Redesigning a nanobody against a YqgE/AlgH family protein

The starting design is a nanobody that rests two of its loops on a YqgE/AlgH family protein from Fibrobacterota. Every structure and binding outcome here is computed, not measured.

Target: MQGSAMELPFPLEQFDEAARKELAKLKNGCVLLSKQELEDPNFKSTVVLICVHNNEGAFGLVLNRPSHMPLSEVFDVEGPKKHTRRKIYIGGPVQQNTLHVLQLSDDASEHAVPIAEGVYLGGEWESLEEVLAAPEEDLRLFLGYSGWGSGQLETEILRGAWEVHNPDVRQVVSGSDEFLVGPIDKIRSRLEASDGRHENDDDQRCV

Starting nanobody: EVQLVESGGGLVQAGGSLRLSCVASGITIEDGILAWYRQPPGNERDWVATIPPGIKRYADSVKGRFTVSRDNAKNTLYLQMNSLEPEDTATYYCWDLYYQIWGQGTLVTVSS

Computed backbone of the complex, before any changes:
Amino acid sequence: MQGSAMELPFPLEQFDEAARKELAKLKNGCVLLSKQELEDPNFKSTVVLICVHNNEGAFGLVLNRPSHMPLSEVFDVEGPKKHTRRKIYIGGPVQQNTLHVLQLSDDASEHAVPIAEGVYLGGEWESLEEVLAAPEEDLRLFLGYSGWGSGQLETEILRGAWEVHNPDVRQVVSGSDEFLVGPIDKIRSRLEASDGRHENDDDQRCV
Amino acid sequence: EVQLVESGGGLVQAGGSLRLSCVASGITIEDGILAWYRQPPGNERDWVATIPPGIKRYADSVKGRFTVSRDNAKNTLYLQMNSLEPEDTATYYCWDLYYQIWGQGTLVTVSS
């Protein structure tokens, strides 16, 4: 039986150097851009933030699919339009009725998972009402998530299904539509311009 | 390809009942969030009901009269419409939240 959860099911040497270099960019907080080779209809033309990646797999949120349904048509929410029509995004096909919160903050939140500088998954929320009271520029709301099993994302990257980027994540997920609007080619150009601003120093070794 | 196909519409007398069907293909609806909308003649499309895996939601105008349900084995969403009124006359559409696609619609006409 091959390996631990940290090992791919096959040797890396069967993939060319470009594929291996792309895989090396994979880490928490990276942003995936789907390529035409990706045939899965769940992810065609998607930009995905990888929130967690480890030996057991990966958890991500699709960033560029705003929902067209008002929040009150999905959840029992009452009140002013800024609450009942709060913008939400479609994070992925898994558990589509589960709400995930990205917090844009300069402060570490207790119980929140750090994703990137100024970006956290989760937080200490007692109710949906409390979440909705926060300004839209401080929180991003997602229905469902994107999941990969052990080694699956790595294999997809090696086979050319995804480009991997390491942009300024807070800028990508903010209330600005600069990064997330338009055709994939324009989004790619913006991601490339932002790539590596937080990793360029060759000091990214985790300890 | 992902498709939603509605059926079951027709002419019905006020006070009567109809059951609409929405058959999905290219996706599995079991864990999905799907909805029914309706468009009265000459008017905008109105929300009717939403079925997530959990708690169903209904527009005030149909609460107590309409019931949304799904049959996972048939990959089909249903709308049971009871105590129909002439104001329920509309083309009814099925919608999938994740794929953000509509069906072709099925016409319901409620005569007085």
């Amino acid at each position: 039986m091959q390996g631990s959860a940290m090992e791919l099911p096959f040797p890396l040497e069967q993939f060319d150097e470009a594929a291996r270099k792309e895989l090396a960019k994979l880490k928490n907080g990276c942003v995936l851009l789907s390529k035409q080779e990706l045939e899965d209809p769940n992810f065609k033309s998607t930009v995905v933030l990888i929130c967690v990646h480890n030996n057991e797999g990966a958890f991500g949120l699709v960033l560029n699919r705003p929902s067209h349904m008002p929040l009150s048509e999905v959840f029992d929410v009452e009140g002013p339009k800024k609450h009942t029509r709060r913008k939400i995004y479609i994070g992925g096909p898994v558990q589509q009725n589960t709400l995930h919160v990205l917090q844009l903050s300069d402060d570490a939140s207790e119980h929140a998972v750090p994703i990137a500088e100024g970006v956290y998954l989760g937080g200490e929320w007692e109710s949906l009402e409390e979440v909705l009271a926060a300004p839209e520029e401080d929180l991003r709301l997602f229905l469902g998530y994107s999941g990969w099993g052990s080694g699956q994302l790595e294999t997809e990257i090696l086979r050319g299904a995804w480009e991997v980027h390491n942009p300024d994540v807070r800028q990508v997920v903010s209330g600005s539509d600069e990064f997330l609007v338009g055709p994939i080619d324009k989004i790619r150009s913006r991601l490339e311009a932002s790539d590596g601003r937080h990793e360029n120093d060759d000091d990214q070794r985790c300890v | 390809e992902v498709q939603l196909v509605e059926s079951g519409g027709g002419l019905v007398q006020a006070g009567g009942s109809l059951r609409l069907s929405c058959v999905a293909s290219g996706i599995t609806i079991e864990d999905g969030i799907l909805a029914w909308y309706r468009q009265p003649p000459g008017n905008e499309r109105d929300w009717v009901a939403t079925i997530p895996p959990g708690i169903k939601r209904y527009a005030d105008s149909v609460k107590g009269r309409f019931t949304v349900s799904r049959d996972n084995a048939k990959n089909t969403l249903y709308l049971q419409m009871n105590s129909l009124e002439p104001e329920d006359t509309a083309t009814y559409y099925c919608w999938d939240l994740y794929y953000q696609i509509w069906g072709q619609g099925t016409l319901v006409t409620v005569s007085s």

Numbering is sequential along each chain, not by an antibody scheme. The binder's CDR2 and nearby framework lie along the target's stretch from Met69 to Asp76, which includes a short helix. CDR3 meets the target's loops around Asn42, His68 and Ile90, while CDR1 reaches Gln96. Each step modifies the running best, initially this design, and is compared with it.

1. What happens with leucine in place of the binder's Arg57 and serine in place of Leu97? Arg57, in CDR2, hydrogen-bonds to the target's Ser72 backbone, lies along Val74 and Phe75, and forms a salt bridge with Asp76. Leu97, in CDR3, rests on Met69. Result: The variant is predicted to bind far worse and cannot be placed reliably. Losing either the charge pair or the hydrophobic contact could be responsible.

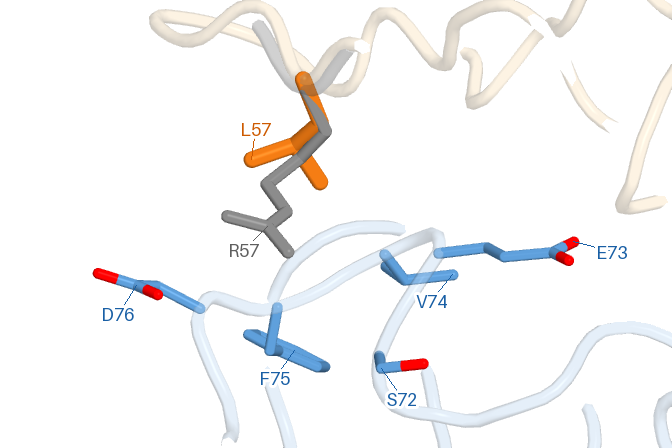
Leucine in place of Arg57, overlaid on the earlier pose near the target's Ser72 to Asp76, with the old side chain gray, the new one orange and target residues blue. Dashes in these pictures mark polar contacts in a single prediction; some don't hold up in repeat predictions, and the text doesn't count them.

2. What about serine alone in place of Arg57, the partner of the target's Asp76? Result: The modelled interaction gets much weaker, with no dependable pose. In this version of the loop, serine apparently cannot make up for arginine's reach and charge.

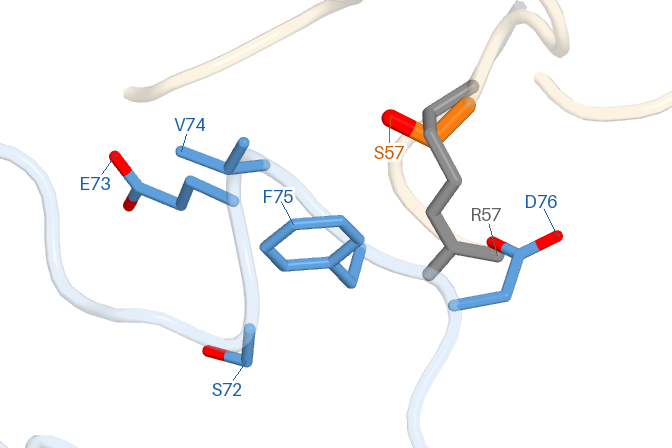
Serine in place of Arg57, near the target's Ser72 to Asp76.

3. Suppose serine in place of Arg57 comes with glycine in place of Ile55, a CDR2 residue with no lasting target contact? Result: The pair outperforms in silico and becomes the running best. Ser57 hydrogen-bonds to the target's Glu73 backbone and touches Asp76, and the binder's Ile33 gains Val74. Only Gly55 separates this from step 2. It makes no steady contact itself, so its flexibility probably lets the loop settle differently.

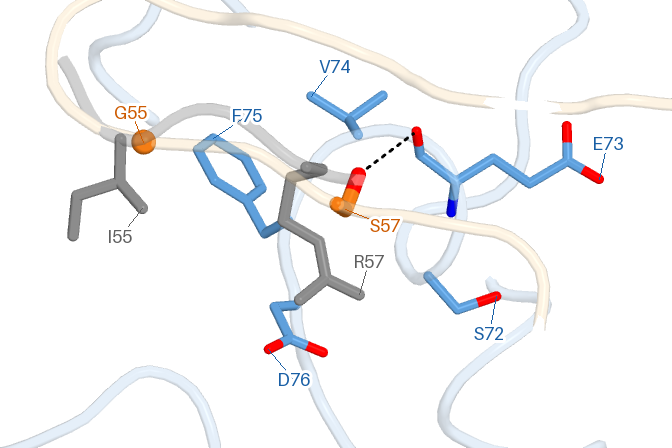
Serine in place of Arg57 and glycine in place of Ile55, with the target's Ser72 to Asp76.

4. How does the binder fare with valine in place of Ile33 and threonine in place of Lys56? Ile33, in CDR1, touches the target's Val74, Gln96 and Asn97; Lys56, in CDR2, only grazes Asp76. Result: It is predicted to bind better, and both replacements are kept. Val33 retains only Asn97, Thr56 stays peripheral, and the binder's Asp60 gains a salt bridge with the target's Lys82. These contacts do not clearly explain the gain.

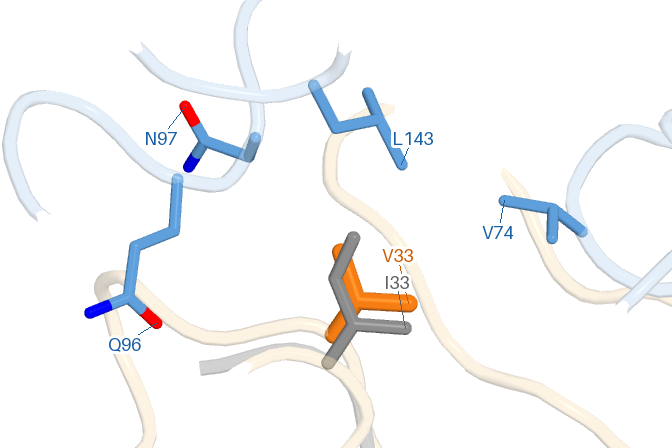
Valine in place of Ile33, with the target's Val74, Gln96 and Asn97.

5. What if arginine goes in place of both Thr50 and Ser57? Thr50, in CDR2, sits against the target's Met69 and Val74 and hydrogen-bonds to the Glu73 backbone. Ser57 now bonds to the backbone of Val74 and Asp76. Result: This is expected to hurt greatly, and no trustworthy pose emerges. A long, charged side chain may not fit threonine's partly hydrophobic niche, though its effect is not isolated.

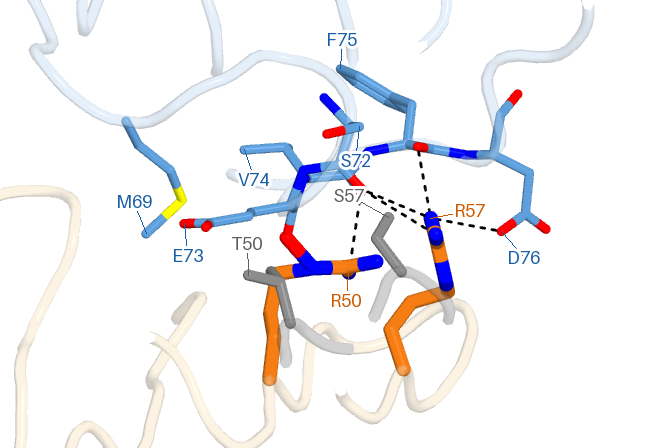
Arginine in place of Thr50 and Ser57, near the target's Met69 and Ser72 to Asp76.

6. What comes of phenylalanine in place of both Pro53 and Tyr98? Pro53, in CDR2, touches the target's Asn97. Tyr98, in CDR3, hydrogen-bonds to Asn42 and lies against Ile90, Gly92, Pro93 and Gln96. Result: The variant underperforms badly in silico, and its placement is uncertain. The missing hydroxyl at 98 or the added bulk at 53 could be the cause.

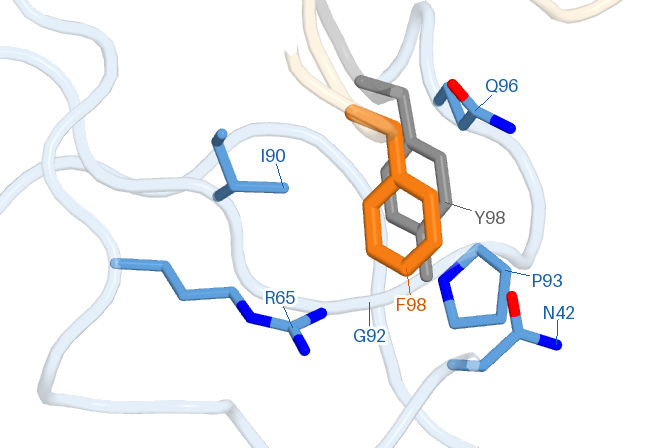
Phenylalanine in place of Tyr98, with the target's Asn42, Ile90, Pro93 and Gln96.

7. How about alanine in place of Gly32 and arginine in place of Ser57? Gly32, in CDR1, brushes the target's Gln96, and Ser57 bonds to the backbone of Val74 and Asp76. Result: The pair is predicted to be deleterious. Ala32 stays marginal and Arg57 recovers the Asp76 salt bridge, but the binder's Val33, Thr50 and Asp60 lose Asn97, Val74 and Lys82 respectively. The binder seems to shift, at a cost the salt bridge does not repay.

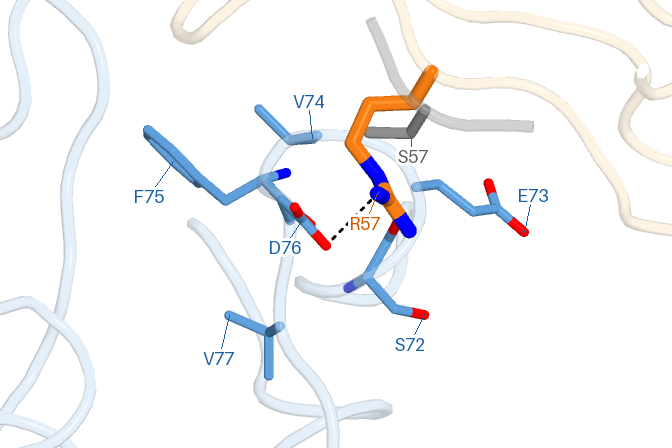
Arginine in place of Ser57, with the target's Ser72 to Val77.

8. What follows from phenylalanine in place of Leu97 and alanine in place of Tyr98? Leu97 nestles among the target's Ser67, Met69, Ile90 and Leu143, while Tyr98 spans Asn42 and the loop around Pro93. Result: Predicted binding is far worse, without a credible pose. Alanine removes a broad aromatic surface, and phenylalanine may crowd leucine's site.

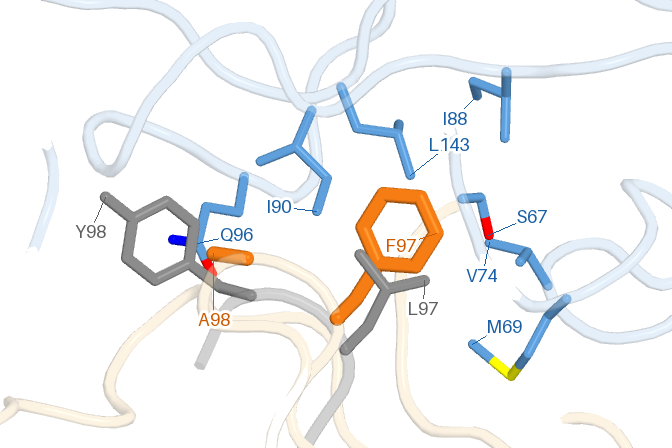
Phenylalanine in place of Leu97 and alanine in place of Tyr98, near the target's Met69, Ile90, Gln96 and Leu143.

9. What does isoleucine do in place of Pro52, a CDR2 residue that just skims the target's Val74? Result: The modelled interaction gets much weaker. Ile52 reaches Phe75 and Asn97, but the same three contacts vanish as in step 7. This loop may be unable to accommodate isoleucine without displacing its neighbours.

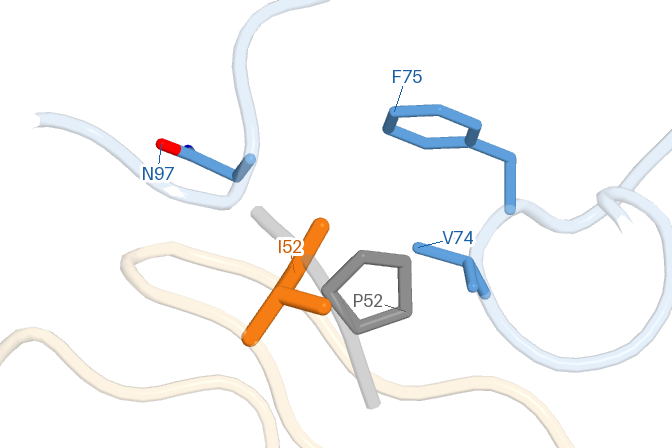
Isoleucine in place of Pro52, with the target's Val74, Phe75 and Asn97.

10. What about valine in place of Tyr98 and serine in place of Tyr99? Tyr98 bonds to the target's Asn42 and covers the loop around Pro93; Tyr99 hardly meets Asn42. Result: The variant is predicted to bind far worse and finds no convincing position. Losing Tyr98 is the likelier cause, since valine offers neither its ring nor its hydroxyl.

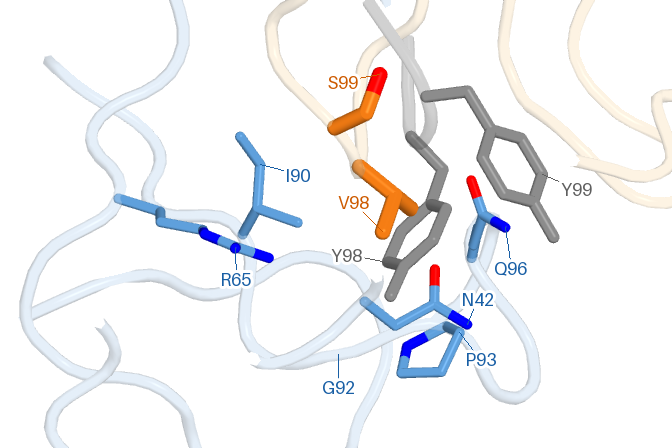
Valine in place of Tyr98 and serine in place of Tyr99, near the target's Asn42, Ile90 and Pro93.

11. And with the same starting contacts, phenylalanine in place of Tyr98 and arginine in place of Tyr99? Result: This too underperforms severely in silico, with no reliable pose. A ring alone may be insufficient at 98, although Arg99 could share the blame.

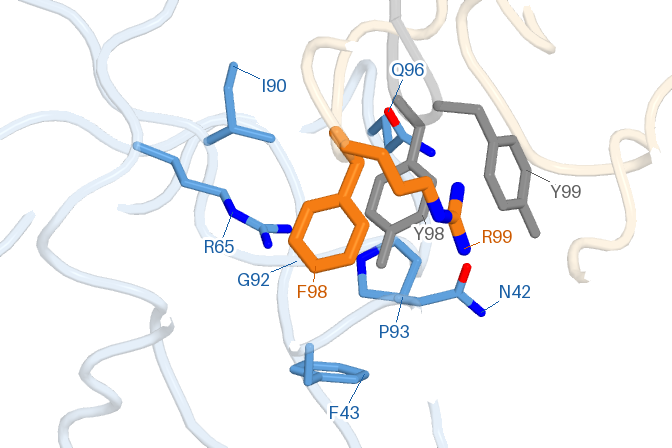
Phenylalanine in place of Tyr98 and arginine in place of Tyr99, near the target's Asn42, Arg65 and Pro93.

12. What happens with glycine in place of Pro53, which leans on the target's Asn97? Result: The replacement is predicted to be beneficial and joins the running best. Gly53 scarcely reaches Asn97 and Asp60 loses its salt bridge, but the binder's Pro52 gains Phe75 and Ser57 bonds to the Glu73 backbone again. A freer backbone probably lets CDR2 fit more closely.

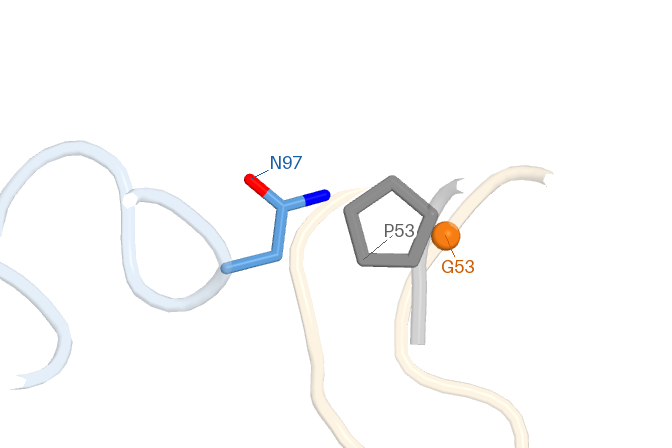
Glycine in place of Pro53, beside the target's Asn97.

13. What if lysine goes in place of both Thr50 and Thr56? Thr50 contacts the target's Met69, Glu73 and Val74, while Thr56 grazes Asp76. Result: The pair is expected to hurt greatly, leaving the pose unresolved. Earlier designs tolerate Lys56, so suspicion falls on the long, charged residue at 50, as in step 5.

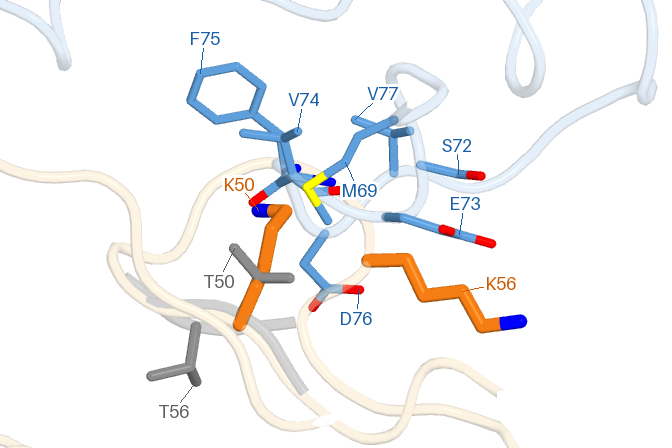
Lysine in place of Thr50 and Thr56, overlaid on the earlier pose near the target's Met69 and Ser72 to Val77.

14. How do glutamate in place of Gly32 and phenylalanine in place of Tyr98 fare? Gly32 brushes the target's Gln96; Tyr98 hydrogen-bonds to Asn42 and Arg65 and covers the loop around Pro93. Result: The modelled interaction is much weaker. Glu32 bonds to Gln96, and Phe98 keeps most of the packing but neither hydrogen bond. CDR2 also loses contacts with Glu73, Val74 and Phe75. This again suggests that the hydroxyl matters, without isolating it.

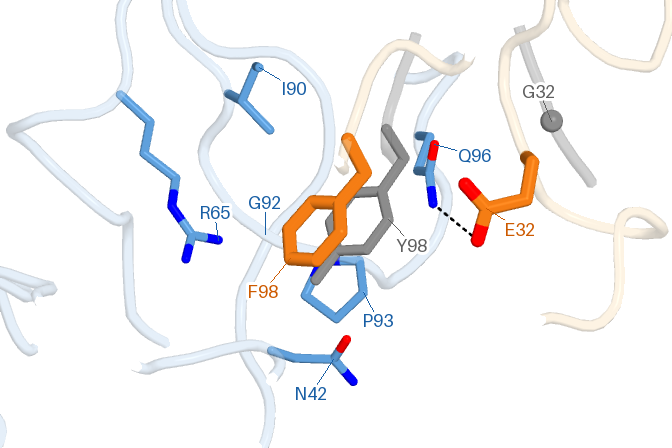
Phenylalanine in place of Tyr98 and glutamate in place of Gly32, with the target's Asn42, Arg65, Pro93 and Gln96.

15. What does isoleucine in place of Pro52 do now that the proline rests on the target's Val74 and Phe75? Result: It outperforms in silico and is carried forward. Ile52 keeps both contacts and adds Asn97, although the binder's Ser57 and Trp95 lose some of theirs. The only difference from step 9 is Gly53, which plausibly gives the branched side chain freedom to settle.

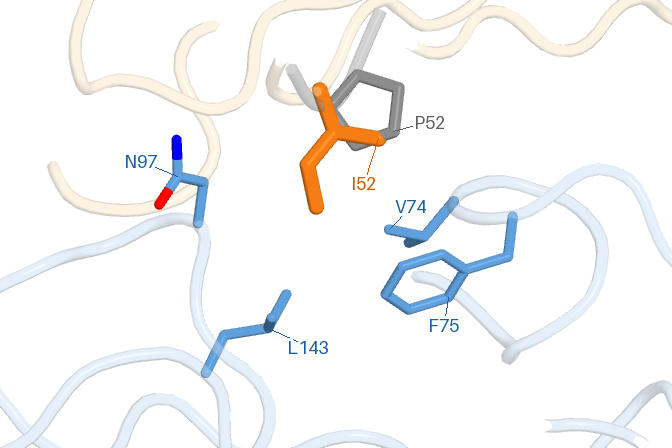
Isoleucine in place of Pro52, with the target's Val74, Phe75, Asn97 and Leu143.

16. What about serine in place of Gly32 and tyrosine in place of Gly53? The glycines lie at the fringes of the target's Gln96 and Asn97, respectively. Result: The variant is predicted to bind worse. Ser32 adds little, and Tyr53 rests on Asn97, but Ile52 loses Val74. A larger, less flexible residue at 53 may pull its neighbour out of position.

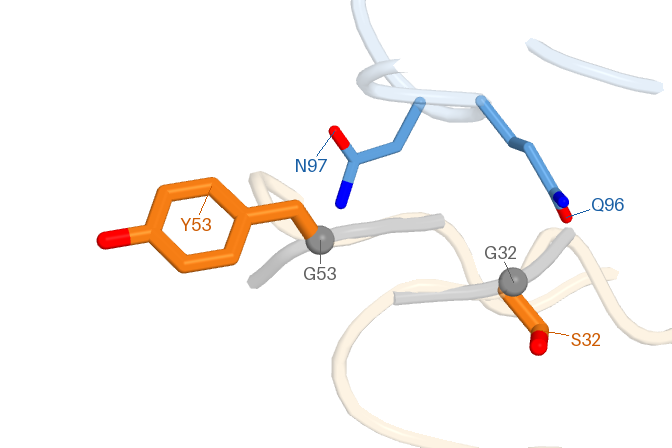
Tyrosine in place of Gly53 and serine in place of Gly32, with the target's Gln96 and Asn97.

17. What comes of tryptophan in place of Ser57, which sits against the target's Asp76? Result: It is predicted to be strongly deleterious, and the binder has no well-defined position. The rigid double ring probably cannot fit where small serine or flexible arginine can.

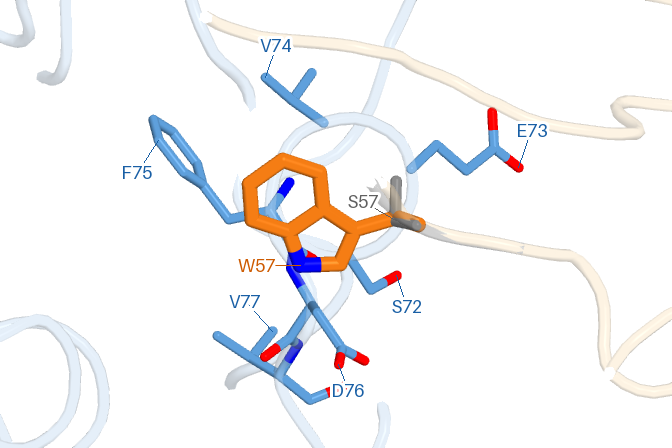
Tryptophan in place of Ser57, overlaid on the earlier pose near the target's Ser72 to Val77.

The best design overall comes from step 15 and carries Val33, Ile52, Gly53, Gly55, Thr56 and Ser57. It is predicted to bind far better than the start, with a confidently modelled interface.

Final nanobody: EVQLVESGGGLVQAGGSLRLSCVASGITIEDGVLAWYRQPPGNERDWVATIIGGGTSYADSVKGRFTVSRDNAKNTLYLQMNSLEPEDTATYYCWDLYYQIWGQGTLVTVSS

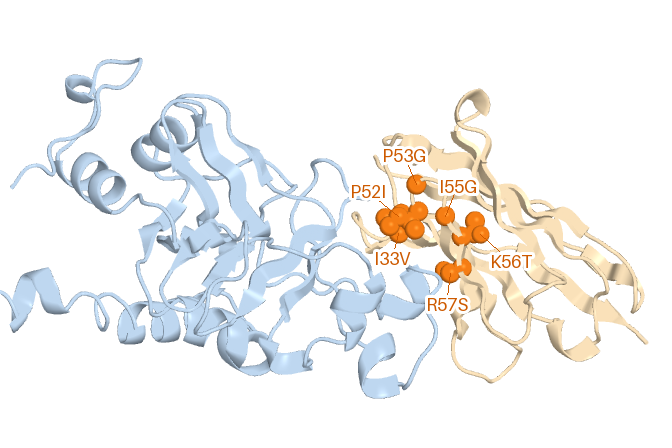
The final complex, with the target pale blue, the binder pale orange and side chains that differ from the start as orange spheres.

For this target, the predictions favor keeping CDR3 intact: leucine at binder position 97 against the target's Met69, Ile90 and Leu143, and tyrosine at 98, offering a ring to the loop around Pro93 and a hydrogen bond to Asn42. The binder's Gln100, Trp47 and Val33 add contacts with the target's Ser67, Glu73 and Asn97, respectively.

In CDR2, they favor compact threonine at 50 against the target's Met69, Glu73 and Val74, and hydrophobic isoleucine at 52 against Val74 and Phe75. Flexibility appears to be the condition: Ile52 is favored only with Gly53, and small Ser57 only with Gly55. The predictions argue against tryptophan at 57 and, on evidence from paired replacements, against long positive side chains at 50, aromatic rings at 53, larger residues at 32 and any of the tested substitutes for Tyr98.